The target is a nucleotidyltransferase family protein from Gammaproteobacteria.

Target sequence: MLLNNNDKQTILDILDNDIKNNVELWAFGSRVNNRAHSGSDLDLVIKTKDDKPLDFKEFVDFKESLRESNIPFLVDVMDWNRIPESFKDNIKQQYEVLK

Starting nanobody, numbered sequentially along the chain: QVQLQESGGGLVQAGGSLRLSCAASERTFLLFSMGWFRQGPGKEREFAAAINVRNGNTYYADSVKGRFTISRDNDKNTVYLQMNSLKPDDTAVYYCAASDTGLSEFLSTEEMYDYWGQGTQVTVSS

Predicted structure:
Amino acid sequence: MLLNNNDKQTILDILDNDIKNNVELWAFGSRVNNRAHSGSDLDLVIKTKDDKPLDFKEFVDFKESLRESNIPFLVDVMDWNRIPESFKDNIKQQYEVLK
Amino acid sequence: QVQLQESGGGLVQAGGSLRLSCAASERTFLLFSMGWFRQGPGKEREFAAAINVRNGNTYYADSVKGRFTISRDNDKNTVYLQMNSLKPDDTAVYYCAASDTGLSEFLSTEEMYDYWGQGTQVTVSS
Repeated sequence: MLLNNNDKQTILDILDNDIKNNVELWAFGSRVNNRAHSGSDLDLVIKTKDDKPLDFKEFVDFKESLRESNIPFLVDVMDWNRIPESFKDNIKQQYEVLK
Repeated sequence: QVQLQESGGGLVQAGGSLRLSCAASERTFLLFSMGWFRQGPGKEREFAAAINVRNGNTYYADSVKGRFTISRDNDKNTVYLQMNSLKPDDTAVYYCAASDTGLSEFLSTEEMYDYWGQGTQVTVSS
């Protein structure tokens, strides 16, 4: 996956600070399937372990913290419990667990 | 919670213009992609236009390309749909919607939008 360790750690630190629920964080899309360059978007999905949607305030705070960080590319974040099943099937074909 | 409020609908003659507005909270405006969908009489709701929150790129249904323009006003936290050269077939309830995705390929997909306004009626007379 095309993601340097500093940017990964920044994301994980923000996740730990903003999201209180017990979650997995998956990366997918171009950075995982060898079609990315250094400026490509990073596509993330948060998967709660209790299968409940993320708390709205925590989710929005996480998106805002990522936007305000020094990560030099766009980071797109979705809630696993809010996306269609066909899209989940697509993500499961190729992803990497960041947490 | 995301709250969206549409305005600007009404009655207009064919060939005319109308501008719809969608007011959103500052957090929604900064963090969510915004789209316009419409539902004509006896039809399913269909995609009209969207603007990607991350890069500001715009996307249009083929039926409205060249006639409709989606835009943003950062000072007012408002998304607009400028509708020109209106046709009777454009008669519909127009809905503003918000999505947490920045994936351009899903901005025309209704199911990716979790937050919806109440809609505003546009009627185009012949």

All structures and binding outcomes here come from computation, not measurement.

## Trial 1: Y115W

Binder Tyr115, in the CDR3 loop, rests against target Phe56 and hydrogen-bonds to Arg82. If we swap in Y115W, does the modelled binder hold on any differently?

Prediction: Not really; the hold is about the same, and the parent sequence stays. Tryptophan's placement is uncertain, but another aromatic ring seems acceptable here.

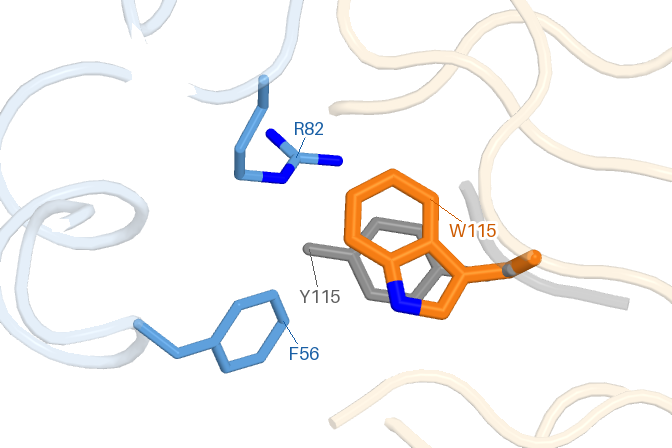
Y115W beside target Phe56 and Arg82, with the old side chain gray, the new one orange and target residues blue. In every panel, a dashed line is a polar contact in that particular model; the text follows the consensus of the predictions, so the two can differ.

## Trial 2: L103Y

Binder Leu103 in CDR3 nestles among target Phe28, Met78 and Phe87. Would L103Y make predicted binding worse or better?

Prediction: Worse, so leucine stays. No reliable pose emerges, but tyrosine may be too bulky or polar for this hydrophobic patch.

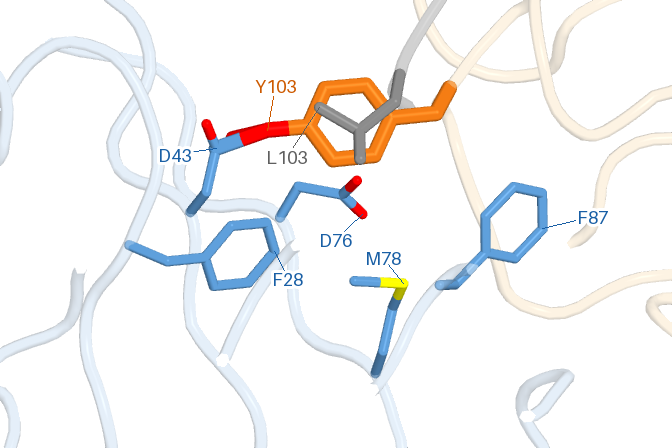
L103Y with target Phe28, Met78 and Phe87.

## Trial 3: L103V

L103V shortens the same binder leucine facing target Phe28, Met78 and Phe87. Would you expect it to loosen the hold?

Prediction: No, the computed hold is essentially unchanged, and the parent sequence stays. Valine only grazes target Asp43 and Asp76, so the contacts do not explain why losing leucine's packing costs so little.

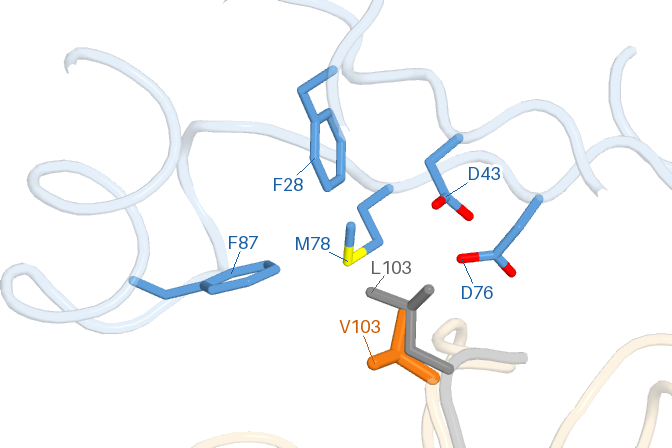
L103V with target Phe28, Asp43, Asp76, Met78 and Phe87.

## Trial 4: D114N

Binder Asp114 in CDR3 lies against target Arg82. If we make D114N, do we lose predicted affinity?

Prediction: No, we gain a great deal, and this becomes the parent sequence. Asn114 hydrogen-bonds to the backbone of target Arg82, while binder Leu31 loses contact with target Val60. The amide probably helps because, unlike a carboxylate, it can donate a hydrogen bond.

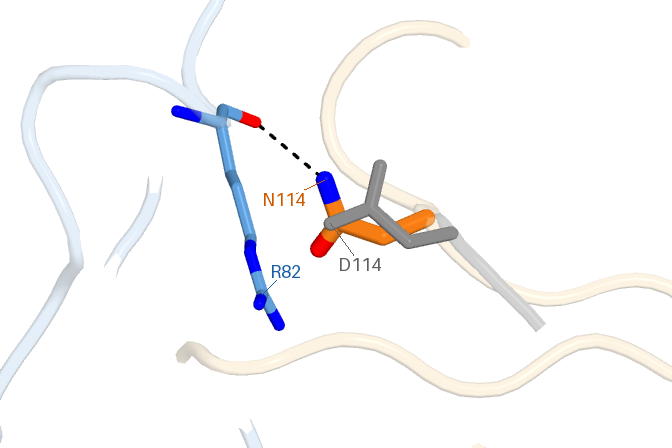
D114N beside target Arg82.

## Trial 5: F32Y

Binder Phe32 in CDR1 now touches target Phe56, Val60 and Lys63. If F32Y is made, does modelled binding suffer?

Prediction: Yes, severely, and phenylalanine is kept. The variant cannot be placed reliably; its added hydroxyl may be hard to accommodate against a largely nonpolar surface.

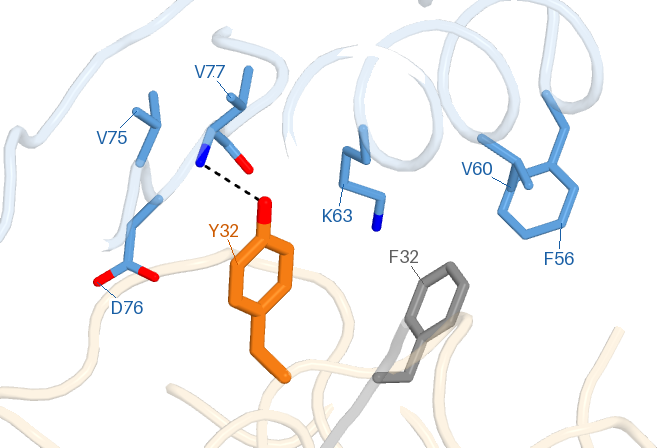
F32Y with target Phe56, Val60 and Lys63.

## Trial 6: R27L

Binder Arg27 in CDR1 leans on target Val60 and forms salt bridges with Asp61 and Glu64. With R27L swapped in, is the predicted hold any different?

Prediction: Yes, it weakens, so arginine stays. Leucine touches target Phe56 instead, and binder Phe32 loses target Val60. Giving up both salt bridges to the target helix is the likely cost.

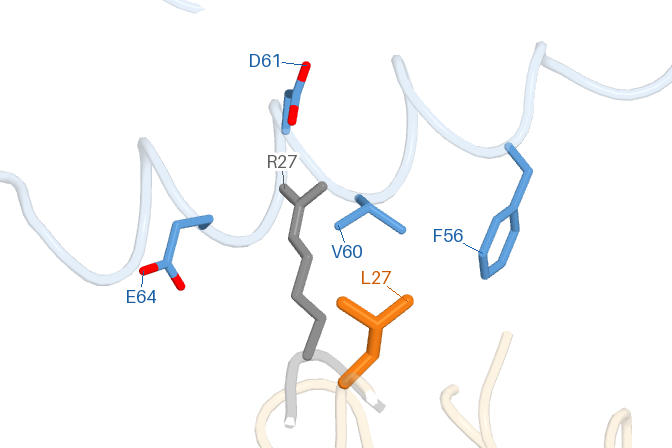
R27L with target Phe56, Val60, Asp61 and Glu64.

## Trial 7: F32W

F32W enlarges the binder ring that meets target Phe56, Val60 and Lys63. Would computed binding be worse or better?

Prediction: Worse, and the replacement is dropped. Tryptophan keeps only target Phe56. Binder Arg27 loses its salt bridges and its contact with target Val60, which binder Thr28 now touches. The larger ring seems to displace CDR1.

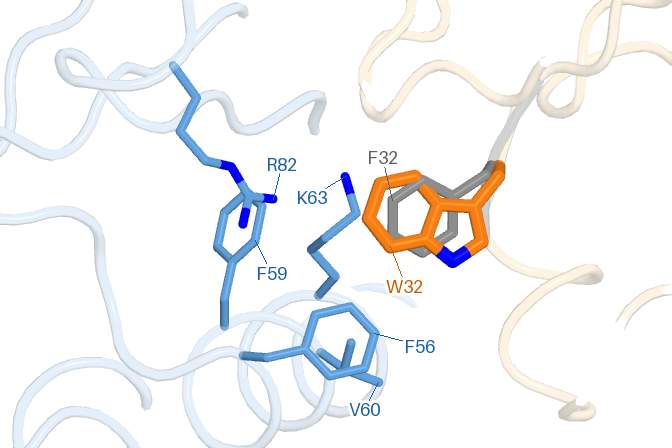
F32W with target Phe56, Val60 and Lys63.

## Trial 8: L31D

Binder Leu31 in CDR1 lies along target Lys63 and Glu64. Would you expect L31D to loosen the hold?

Prediction: Yes, the modelled hold loosens greatly, so leucine stays. Aspartate still touches target Lys63 and gains a salt bridge with Arg67. Binder Arg54 and Leu103 gain hydrogen bonds, though Arg54 stops packing against target Asp41. Trading a nonpolar contact for a negative charge near target Glu64 may outweigh the gains.

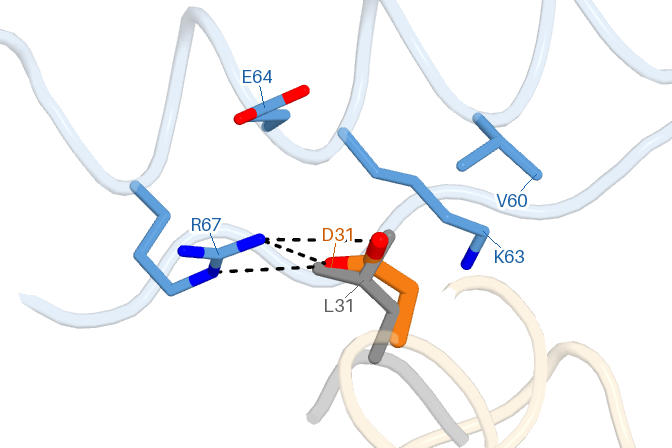
L31D with target Lys63, Glu64 and Arg67.

## Trial 9: D100W, G102K, L103F, Y115W

In the binder's CDR3, Asp100 touches target Phe59, and the backbones of Asp100 and Gly102 hydrogen-bond to target Lys63 and Asp76, respectively. Leu103 meets target Phe87, and Tyr115 meets target Phe56 and Arg82. If we make all four replacements, do we lose predicted affinity?

Prediction: Yes, it falls sharply, and none is kept. The pose is uncertain. Added bulk may crowd CDR3, but no single replacement can be blamed.

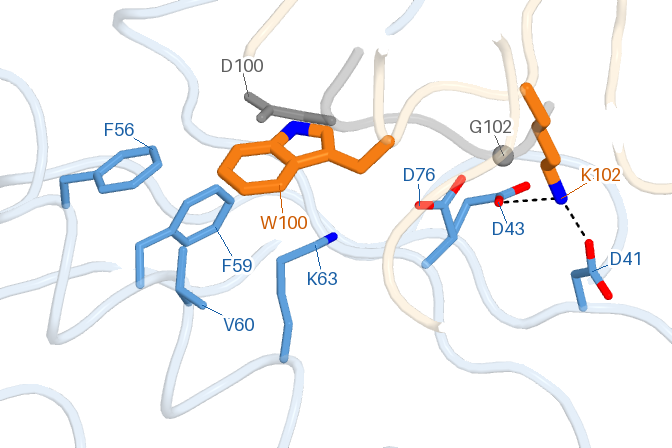
D100W and G102K with target Phe59, Lys63 and Asp76.

## Trial 10: Y115Q

Binder Tyr115 offers a ring to target Phe56 and a hydrogen bond to Arg82. Would modelled binding suffer with Y115Q?

Prediction: Yes, badly, so tyrosine stays. No dependable pose is found. Since tryptophan is tolerated and glutamine is not, an aromatic surface probably matters more here than hydrogen bonding.

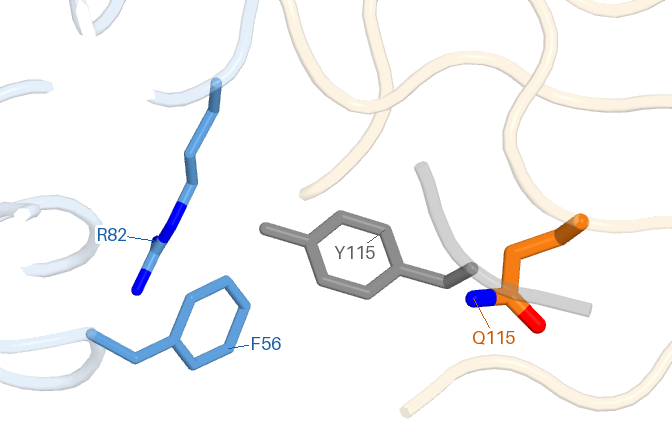
Y115Q beside target Phe56 and Arg82.

## Trial 11: R27N, L30P, L103N, E111I

In the binder's CDR1, Arg27 pairs with target Asp61 and Glu64, and Leu30 brushes target Arg67. In its CDR3, Leu103 touches target Phe87, and Glu111 touches target Pro84. If we swap in these replacements, does the predicted hold change?

Prediction: Yes, it is far weaker, and the parent sequence stays. The new contacts are uncertain. Lost charge pairing, lost hydrophobic surface and proline's backbone constraint could each contribute.

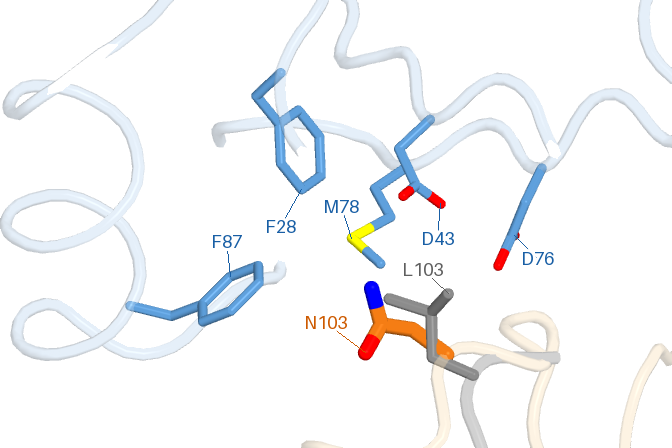
L103N with target Phe28, Met78 and Phe87.

## Trial 12: R27G, F32D, R54G, N114Y

Binder Arg27 and Phe32 grip the target helix around Val60. Binder Arg54 in CDR2 touches target Leu74 and forms a salt bridge with Asp41, while binder Asn114 bonds to the backbone of target Arg82. Would these replacements make computed binding worse or better?

Prediction: Much worse, and all are discarded. No trustworthy pose results, plausibly because several anchoring side chains disappear at once.

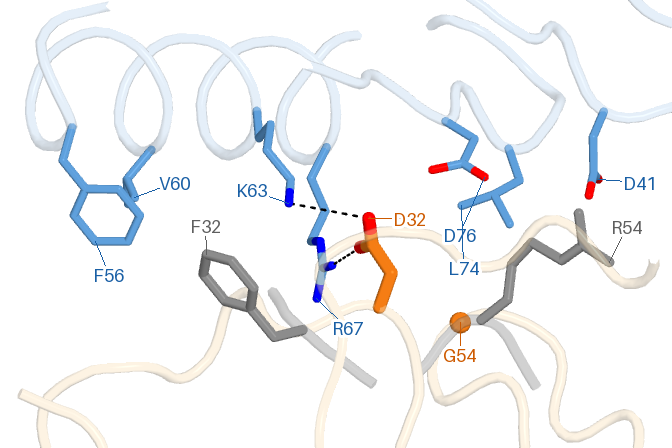
F32D and R54G with target Asp41, Phe56, Val60 and Leu74.

## Trial 13: E111Y

Binder Glu111 in CDR3 sits against target Pro84. Would you expect E111Y to loosen the hold?

Prediction: Yes, the computed hold loosens, so glutamate stays. Tyrosine touches the same proline, and the contacts leave the loss unexplained.

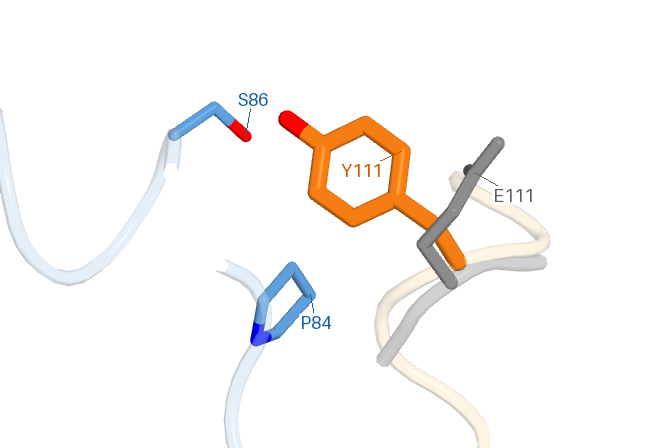
E111Y beside target Pro84 and Ser86.

## Trial 14: R54Q, D100E, F106Y, Y115W

Binder Arg54 contacts target Asp41 and Leu74. In the binder's CDR3, Asp100 meets target Phe59 and Lys63, Phe106 meets target Phe87, and Tyr115 meets target Phe56 and Arg82. If we make these replacements, do we lose predicted affinity?

Prediction: No, we gain it, and all four enter the parent sequence. Binder Glu100 keeps the old contacts, adds packing against target Met78 and Arg82, forms a salt bridge with that arginine and hydrogen-bonds to the backbone of target Asp79. Binder Tyr106 keeps target Phe87 and adds a hydrogen bond to Asn90.

Binder Trp115 keeps target Phe56 and, like binder Asn114, now packs against target Arg82, though tyrosine's hydrogen bond is gone. Binder Gln54 retains only target Leu74. Glutamate's longer reach and the new hydroxyl at 106 are plausible contributors, but the gain belongs to the whole set.

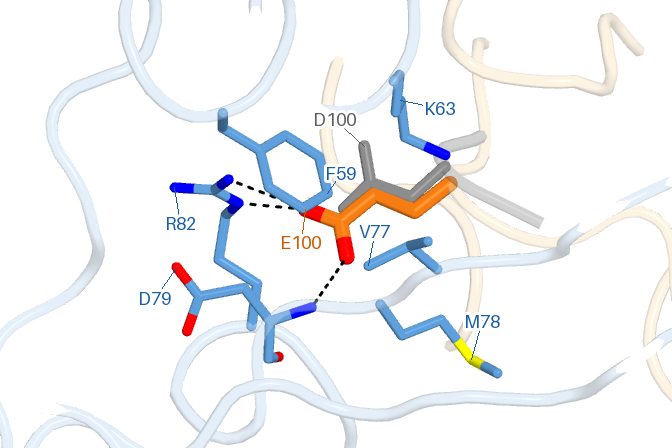
D100E with target Phe59, Lys63, Met78, Asp79 and Arg82.

## Trial 15: F32G, T101W, L103Q, N114T

In this parent sequence, Phe32 touches target Asp76, while Thr101 in CDR3 hydrogen-bonds to that aspartate and touches target Met78. Binder Leu103 meets target Phe28 and Phe87, and binder Asn114 holds target Arg82. Would modelled binding suffer with these replacements?

Prediction: Yes, heavily, and none is kept. On the binder, Gly32 only grazes target Lys63, Trp101 keeps just target Met78, and Gln103 hydrogen-bonds to target Asp43. Binder Thr114 makes no lasting contact, and binder Trp115 loses target Arg82. The combined loss of packing and existing hydrogen bonds probably outweighs the new bond.

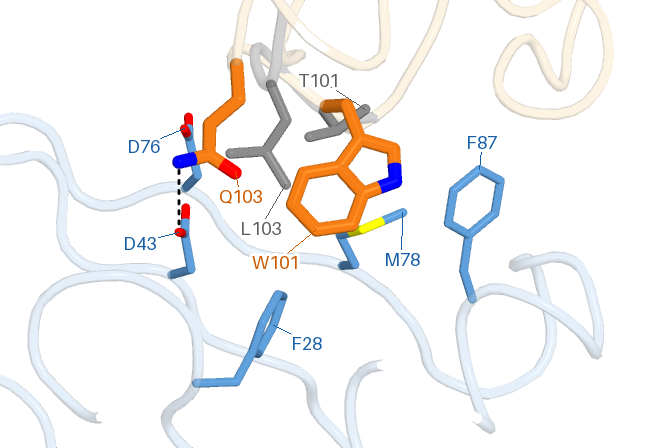
L103Q and T101W with target Phe28, Asp43, Asp76, Met78 and Phe87.

## Trial 16: L30I, L31I, F32V, L103S

On the binder, Leu30 now touches target Val60 and Glu64, Leu31 touches target Phe56, Phe32 touches target Asp76, and Leu103 touches target Phe28 and Phe87. With these replacements swapped in, does the modelled binder hold on differently?

Prediction: Yes, it loses much of its hold, and the parent sequence stays. The pose shifts: binder Ile30 meets target Phe56, binder Ile31 has no stable partner, and binder Val32 merely brushes target Lys63. Binder Ser103 hydrogen-bonds to target Asp43 and Asp76. Binder Val2, Arg27 and Glu100 lose target Phe56, Asp61 and Phe59, respectively, suggesting that these changes together unseat the wider interface.

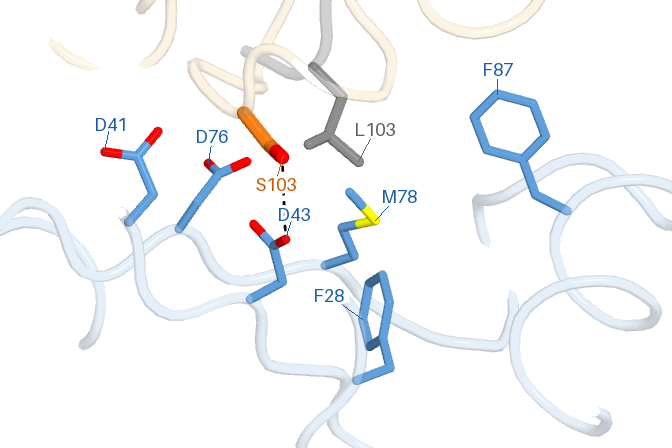
L103S with target Phe28, Asp43, Asp76 and Phe87.

## Trial 17: T109S

Binder Thr109 in CDR3 has no consistent contact with the target. Would T109S make predicted binding worse or better?

Prediction: Neither, so threonine stays. Serine also finds no steady partner, which probably explains why the missing methyl group matters little.

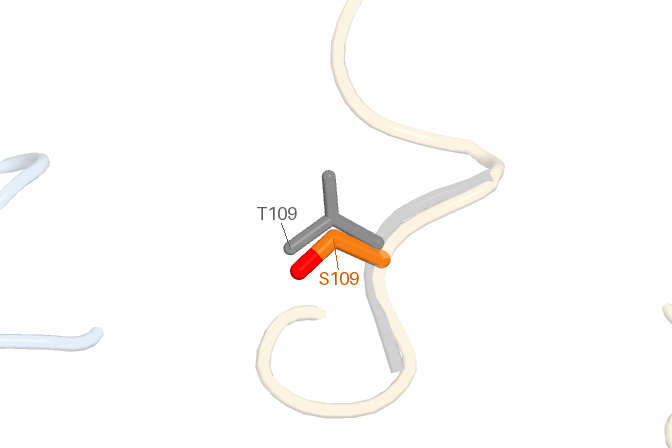
T109S, with no target residue close enough to draw.

## Trial 18: L30I, F32Y, T101N, E111Y

Binder Leu30 touches target Val60 and Glu64. Binder Phe32 and Thr101 meet target Asp76, the threonine also touching target Met78, and binder Glu111 meets target Pro84. Would you expect these replacements to loosen the hold?

Prediction: Yes, the computed hold loosens greatly, and the set is dropped. The pose is unresolved. F32Y and E111Y are each unfavorable alone in an earlier parent sequence, so they may contribute here.

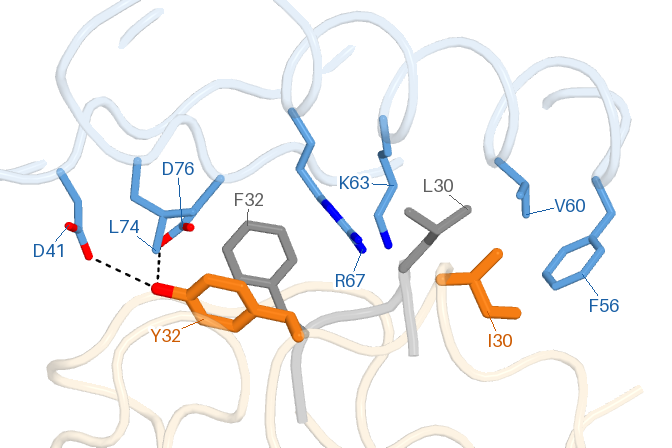
F32Y and L30I with target Val60, Arg67 and Asp76.

## Trial 19: L30I

Binder Leu30 in CDR1 rests against target Val60 and Glu64. If L30I is made alone, does modelled binding suffer?

Prediction: No, it improves, and this becomes the parent sequence. Isoleucine packs against target Arg67. Branching closer to the backbone may seat CDR1 better along the helix. The two unfavorable sets containing L30I probably reflect its companion replacements.

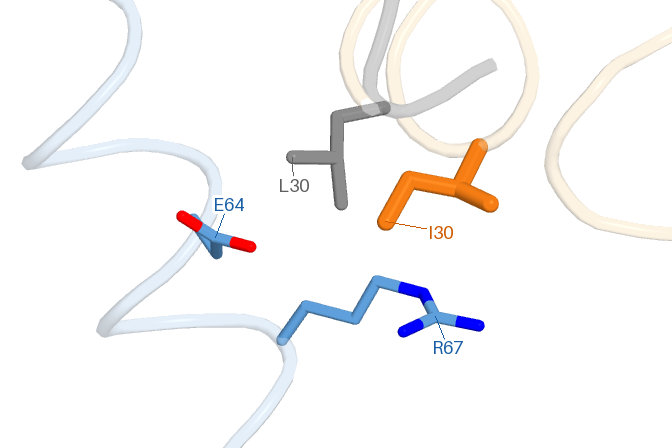
L30I with target Glu64 and Arg67, the old binder laid onto the new pose.

## What the predictions favor

The best design carries L30I, R54Q, D100E, F106Y, D114N and Y115W. It is predicted to bind far better than the starting nanobody, with a confidently modelled interface.

Final sequence: QVQLQESGGGLVQAGGSLRLSCAASERTFILFSMGWFRQGPGKEREFAAAINVQNGNTYYADSVKGRFTISRDNDKNTVYLQMNSLKPDDTAVYYCAASETGLSEYLSTEEMYNWWGQGTQVTVSS

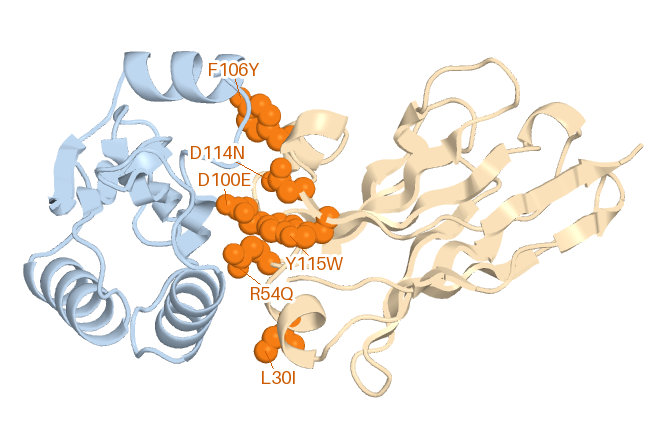
The final complex, with the target pale blue, the binder pale orange and side chains that differ from the start as orange spheres.

Along the target helix from Phe56 to Arg67, the predictions favor a positive charge and well-fitted nonpolar side chains in CDR1. Binder Arg27 pairs with target Asp61 and Glu64, binder Ile30 and Leu31 lie along the helix, and binder Phe32 covers target Phe56 and Val60.

In CDR3, they favor asparagine at 114 for the backbone of target Arg82, an aromatic ring at 115 for target Phe56, and a modest aliphatic side chain at 103, where leucine meets target Phe28 and Phe87. Binder Glu100, reaching target Asp79 and Arg82, and binder Tyr106, reaching target Asn90, are favored as part of a set with binder Gln54 and Trp115. The unchanged binder Thr101, Gly102 and Met112 add contacts with target Met78, Asp76 and Phe87, respectively.

The predictions disfavor leucine at binder position 27, aspartate at 31, a larger ring at 32, tyrosine at 103 or 111, and glutamine at 115. They also disfavor stripping several packing side chains at once, even when new hydrogen bonds appear in exchange.